# Swapping side chains on a nanobody against an SgcJ/EcaC family oxidoreductase

The target was an SgcJ/EcaC family oxidoreductase from an Actinomycetes bacterium.

Target sequence: MVSPEQVQHVVDAYVAGTNAEERAAVLALFRPDAVWHDPVGQPPHVGHEGIGAFWDQVHALAERIELVPGDVIVAGNEAAMVFKIHTVVGGTSMEMDAVEIFEIGDDGRIVTLKAYWDMSRARTRPERG

Starting nanobody, numbered sequentially along the chain: EVQLVESGGGLVQPGGSLRLSCAASDYAFRYYGMGWYRQAPGKGREFVAAITSGGRTRYADSVKGRFTISRDNSKNTVYLQMNSLRAEDTAVYYCAAATYESIYDLYWGQGTQVTVSS

This is the structural model for those sequences.
Amino acid sequence: MVSPEQVQHVVDAYVAGTNAEERAAVLALFRPDAVWHDPVGQPPHVGHEGIGAFWDQVHALAERIELVPGDVIVAGNEAAMVFKIHTVVGGTSMEMDAVEIFEIGDDGRIVTLKAYWDMSRARTRPERG
Amino acid sequence: EVQLVESGGGLVQPGGSLRLSCAASDYAFRYYGMGWYRQAPGKGREFVAAITSGGRTRYADSVKGRFTISRDNSKNTVYLQMNSLRAEDTAVYYCAAATYESIYDLYWGQGTQVTVSS
């Protein structure tokens, strides 16, 4: 059983790696057969190949992506993170509230990541220069 | 919804060059992030190159140093200059476009075939 500290570490590394655009570091947090639902209800991104493709899709075309974590609640081998995502594309800044649920395996890697968000609730502003 | 039309594909010898073009139907083109992806037979679609609305470029490691992405906002067109082509570059090349709203479900063109063969 992974410890709560190990679960928290994975969440922190995911946030830091995403914000630093460290593709390899973030992929290494996932099991080779991990499943990332983003958002829940759409076809998932499976394994390092699928997760890497999703990473490339989102990070290649945006000027900036930043995760701003709020509360992180660890329970057993899982964590729920409430956060805001800031995305800049085409001179438009978007902010969206989201929740991600992490399930961590006995090897300390992500088995399942589920993201909850709704684009219709996104808030937009023109990007300051 | 933006429409994207690729052109410039064809047959080329190894070591040769091609320039792909992608014309967009939307005058708001300057606000889109633009990219090129490719798909070889029996493989998934993979990232090749991207250019943001602000002009920042990114490249897949496999093409870095050989391919150059650029955009001309006055012509609503993104280009991919492909130099030093190799057999493994053979694929259908797709133009892609993103806004903040479509970053998770990109707009795609129809594709243009690039074949690198002796």

Every structure and binding outcome here was predicted by a model, and none was measured at the bench.

Design 1. Swapping R58→G in CDR2 and L106→M in CDR3 produced looser predicted binding than the starting sequence. The binder's R58 had formed a salt bridge with target E21 and hydrogen bonds to the backbone of target H59, A60 and A62. Glycine, with no side chain, made no lasting contact, while M106 still lay against target Q57 and L61 as leucine had. Losing arginine was the likelier cause, though the swaps were not tested apart. The starting design remained the parent sequence.

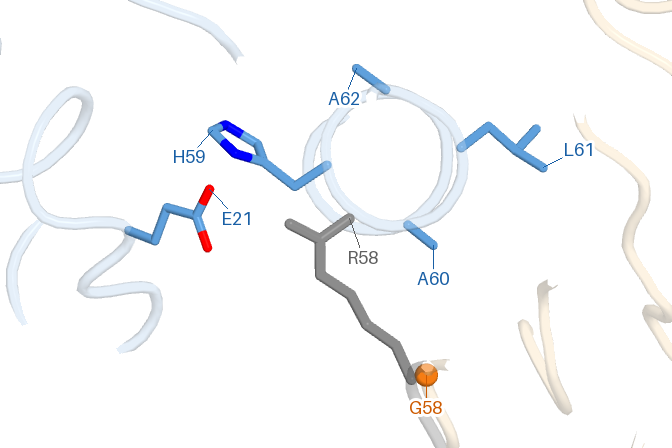
R58→G near target E21, H59, A60 and A62, with the old side chain in gray, the new one in orange and target residues in blue. Here and below, any dashes link polar atoms that lie close in one sampled model; some don't hold up in repeat predictions, and the text doesn't count them.

Design 2. R58→I together with Y100→H in CDR3 appeared to compromise predicted binding severely. The model could not place this binder reliably, so there were no new contacts to read. Isoleucine could supply neither arginine's charge nor its side-chain hydrogen bonds, and histidine offered less nonpolar surface than the tyrosine that had covered target V89, T92, M94 and T124. Either swap could have been responsible, and neither was kept.

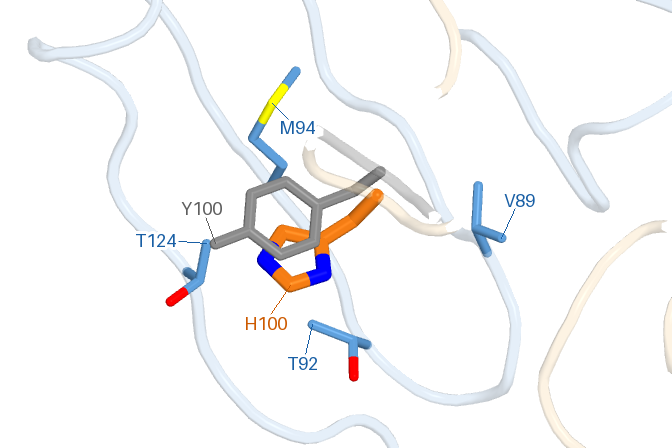
Y100→H beside target V89, T92, M94 and T124.

Design 3. Where Y104→M was made in CDR3, predicted affinity was preserved. Tyrosine had nestled among target F54, V58, W117 and M119, a hydrophobic patch. Methionine kept the contacts with F54 and W117, along with the backbone hydrogen bond to target Q57. This suggested that a flexible nonpolar chain could stand in for the ring. With no clear gain, the parent sequence kept Y104.

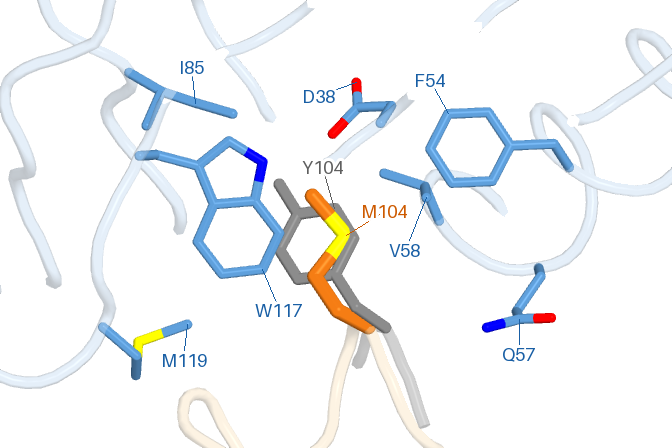
Y104→M among target F54, Q57, V58, W117 and M119.

Design 4. G33→S in CDR1 was a predicted gain for binding. Glycine had only grazed target L61 and V89, whereas serine rested on L61 and hydrogen-bonded to its backbone. A small polar side chain seemed to fill a gap and find a partner at the end of the target's helix. Nearby, the binder's T52 gained a hydrogen bond to target E63, and its S53 lost a backbone bond to the same residue. This design became the parent sequence.

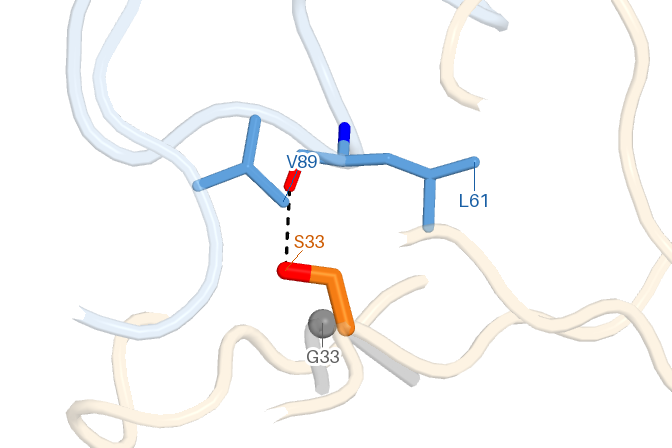
G33→S next to target L61 and V89.

Design 5. The form carrying Y104→M and L106→S was predicted to grip the target far less tightly than the parent sequence. M104 still reached target F54, V58 and W117, but S106 hardly met target Q57 and L61, which leucine had covered. Since Y104→M alone had been neutral on the earlier parent, suspicion fell on serine, probably too small and polar to cover that face of the helix. Both swaps were dropped.

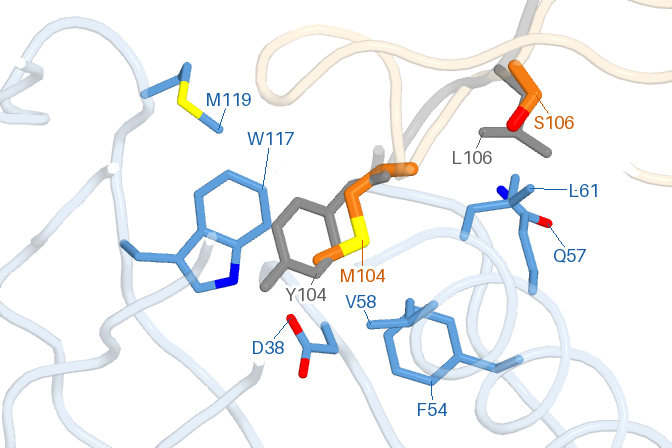
Y104→M and L106→S with target F54, Q57, V58, L61 and W117.

Design 6. S33→L, compared with the parent sequence, produced much looser predicted binding. No dependable structure of the complex emerged. Leucine lacked the hydroxyl that had bonded to the backbone of target L61, and its bulk may have been too much for the space serine occupied. S33 stayed.

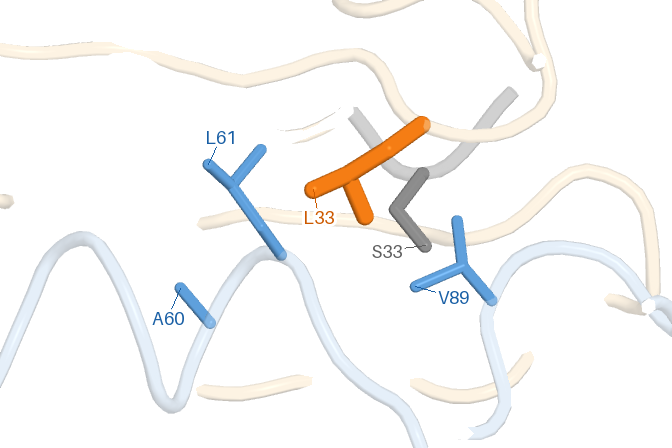
S33→L beside target A60, L61 and V89.

Design 7. Pairing S33→Y with R56→Y in CDR2 appeared to damage predicted binding badly, and the binder's placement was again uncertain. In the parent, R56 had made a salt bridge with target E21 and a hydrogen bond to the backbone of target E63. Tyrosine removed that charge, while the other swap put a large ring where leucine had already fared poorly. Crowding at position 33 might have been enough, so this said little about R56. The parent sequence was unchanged.

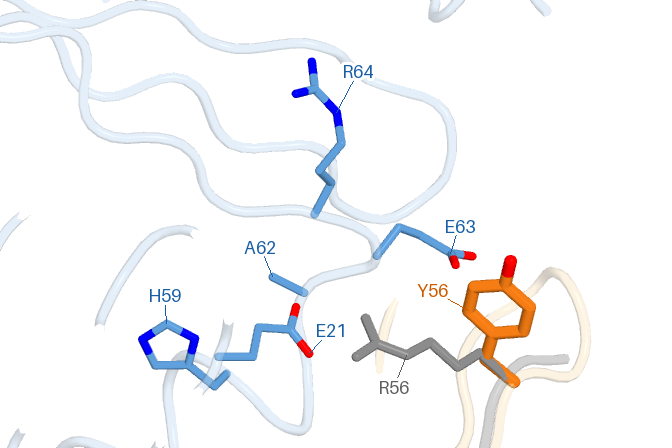
R56→Y laid onto the earlier design's pose, near target E21, A62 and E63.

Design 8. With A50→Y in CDR2 and A98→L in CDR3, predicted affinity fell steeply. The binder's A50 had sat against target A60 and L61, and its A98 against L61. The variant gave no trustworthy pose to inspect, but alanines in direct contact often mark places with little spare room. One or both larger side chains may have held the binder off the helix. The alanines were retained.

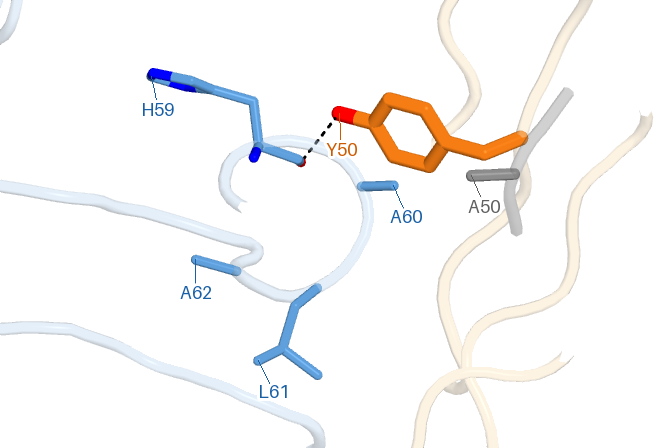
A50→Y facing target H59, A60, L61 and A62.

Design 9. The CDR3 pair Y100→N and I103→L was a gain for predicted binding. Tyrosine had lain across target T92, M94 and T124. Asparagine instead hydrogen-bonded to target T87 and T92, including the T92 backbone, while touching V89 and M94. An amide can both donate and accept hydrogen bonds, which plausibly suited these threonine-bearing strands. L103 kept isoleucine's backbone bond to target Q57 and its contacts with V58 and L61, and also reached V89. The credit could not be divided, and both swaps entered the parent sequence.

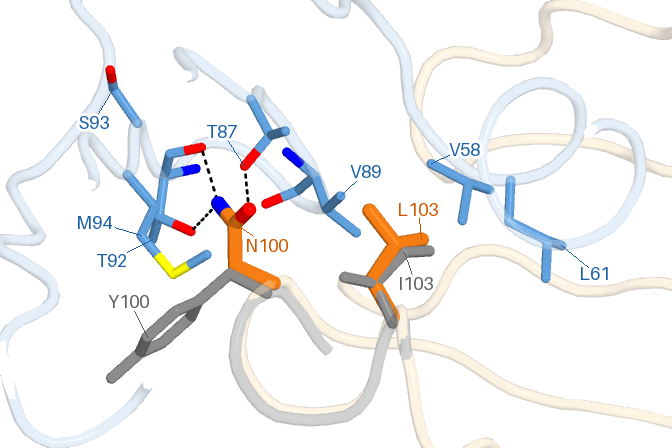
Y100→N and I103→L with target V58, L61, T87, V89, T92 and M94.

Design 10. The form with E101→L and L103→Y, both in CDR3, was modelled to hold the target much less tightly. Glutamate had only skimmed target M119 and T124, and L101 now leaned on M119. Y103 still touched target V58 and V89, but lost the contact with L61 and the backbone bond to Q57. The ring may have fitted poorly between helix and strand, although a cost from removing glutamate could not be excluded. Neither swap was carried forward.

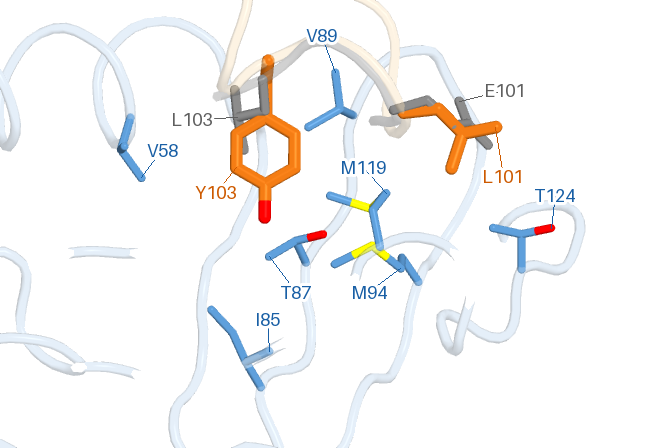
L103→Y and E101→L near target V58, V89, M119 and T124.

Design 11. S33→D produced far weaker predicted binding than the parent sequence. Aspartate still touched target L61, but traded serine's hydrogen bond to that backbone for one to target G90. It also brought a negative charge close to target E63, and the binder's N100 lost its bond to target T87. Repulsion from the glutamate probably added to the cost of losing serine's bond. The swap was discarded.

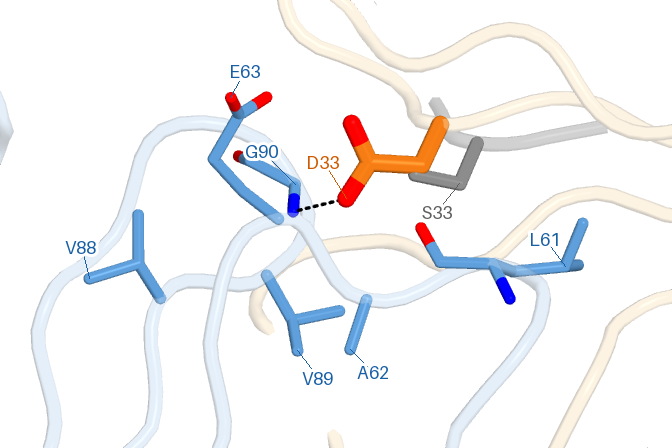
S33→D close to target L61, E63 and G90.

Design 12. T52→W in CDR2 with L106→P appeared to boost predicted binding. Threonine had touched and hydrogen-bonded to target E63. Tryptophan spread over target A62 and E63 and bonded to the backbone of A60, as an indole's NH group can. P106 kept leucine's contacts with target Q57 and L61, and may have stiffened the loop. Elsewhere, the binder's framework G44 gained a backbone bond to target E49, while its R56 let go of target E21 and E63, suggesting that those links were dispensable here. The two swaps, never tested separately, joined the parent sequence.

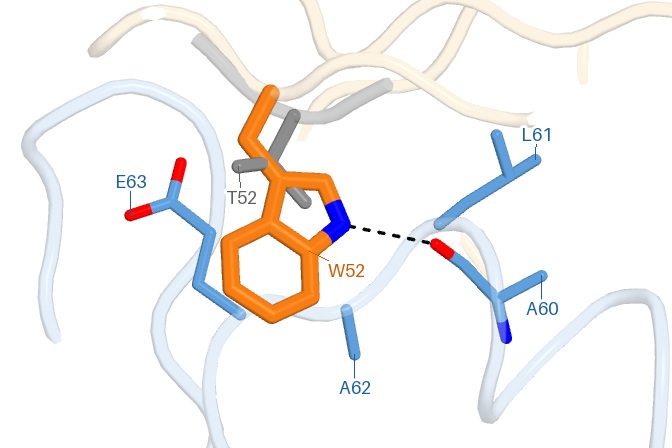
T52→W over target A60, L61, A62 and E63.

Design 13. When S33→P and R58→Y were made, predicted affinity slipped. Proline touched target L61 and V89 but could not donate serine's hydrogen bond. Y58 found no stable partner, giving up arginine's salt bridge to target E21 and its bond to the backbone of target H59. Both swaps removed polar links, so either could have explained the decline. The parent sequence stood.

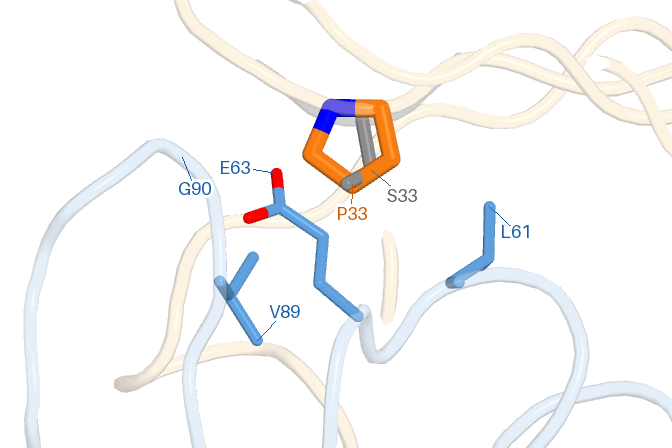
S33→P beside target L61, E63, V89 and G90.

Design 14. W52→F combined with Y104→S was a large predicted loss for binding. Phenylalanine lay on target L61, A62 and E63 but had no donor for the backbone of A60. S104 kept its backbone bond to target Q57 and lost all of tyrosine's packing against F54, V58 and W117. Methionine had been tolerated there, so leaving this hydrophobic patch bare was a plausible cause, though F52 may have contributed. Neither swap was adopted.

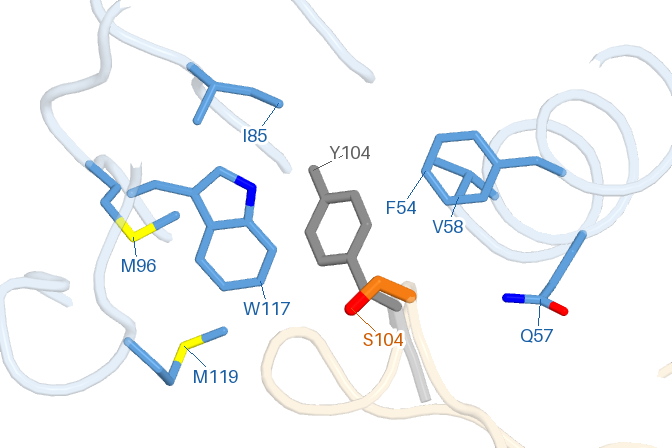
Y104→S facing target F54, Q57, V58 and W117.

Design 15. The A50→W form was predicted to grip the target far less tightly, and the model settled on no reliable arrangement. Alanine's methyl group had rested directly on target A60. Made alone, this swap supported the idea from design 8 that position 50 had no room for a large ring. The parent sequence kept A50.

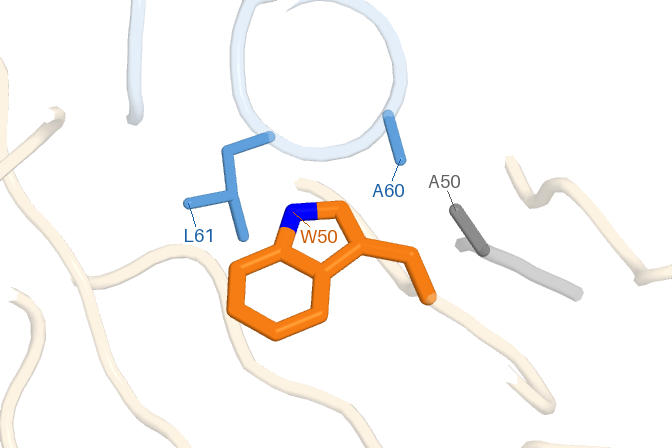
A50→W against target A60 and L61.

Design 16. S33→I gave much looser predicted binding than the parent sequence. Isoleucine touched target L61 and V89 but lost the hydrogen bond to the L61 backbone. The binder's A50 and W52 also lost their contact and hydrogen bond, respectively, with target A60. The branched side chain may have nudged CDR2 away from the helix, and serine was kept.

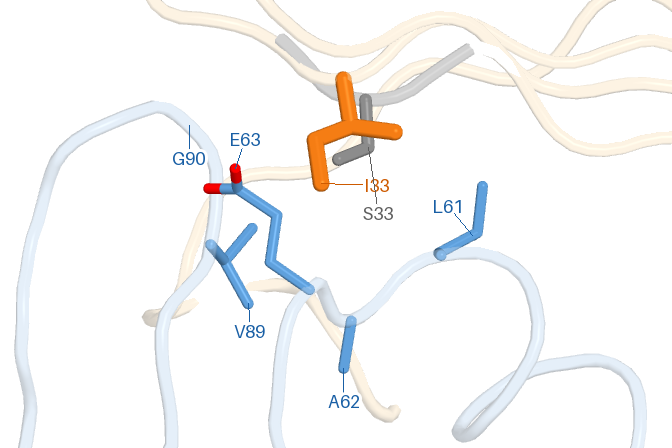
S33→I among target L61, A62, E63, V89 and G90.

The best sequence overall was design 12, which carried G33→S, T52→W, Y100→N, I103→L and L106→P. It was predicted to bind far better than the starting nanobody, with a confidently modelled interface.

Final sequence: EVQLVESGGGLVQPGGSLRLSCAASDYAFRYYSMGWYRQAPGKGREFVAAIWSGGRTRYADSVKGRFTISRDNSKNTVYLQMNSLRAEDTAVYYCAAATNESLYDPYWGQGTQVTVSS

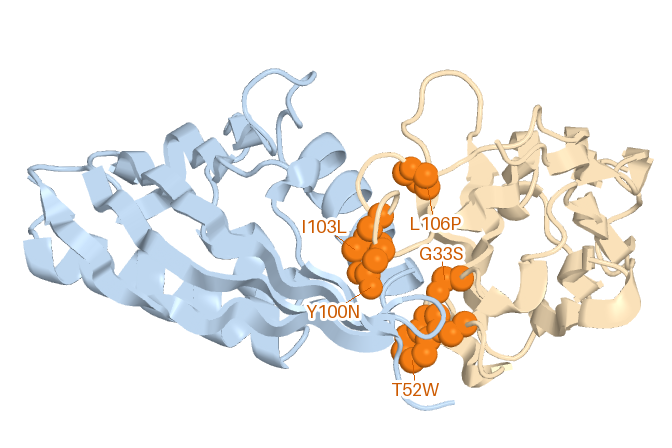
The whole final complex, with the target in pale blue, the binder in pale orange and side chains that differ from the start as orange spheres.

The predictions favored a binder that fitted closely around the target's helix from D56 to L61. That meant small side chains at binder position 50 and probably 98, framework Y37 and F47 resting on the helix, and nonpolar cover from L103 and from leucine or proline at 106. At binder position 104, tyrosine or methionine suited the hydrophobic patch around target F54 and W117.

Around that core, the favored design supplied well-placed hydrogen bonds: binder S33 to the backbone of target L61, W52 to that of A60, and N100 to T87 and T92. Binder R58 paired with target E21 and the H59 backbone. Of these, only serine's benefit was shown by a single swap.

The predictions argued against bulk at binder positions 33 and 50, and against negative charge at 33, close to target E63. Less certainly, because the swaps came in pairs, they disfavored replacing R58, putting a ring at 103, and shrinking 104 or 106 to serine.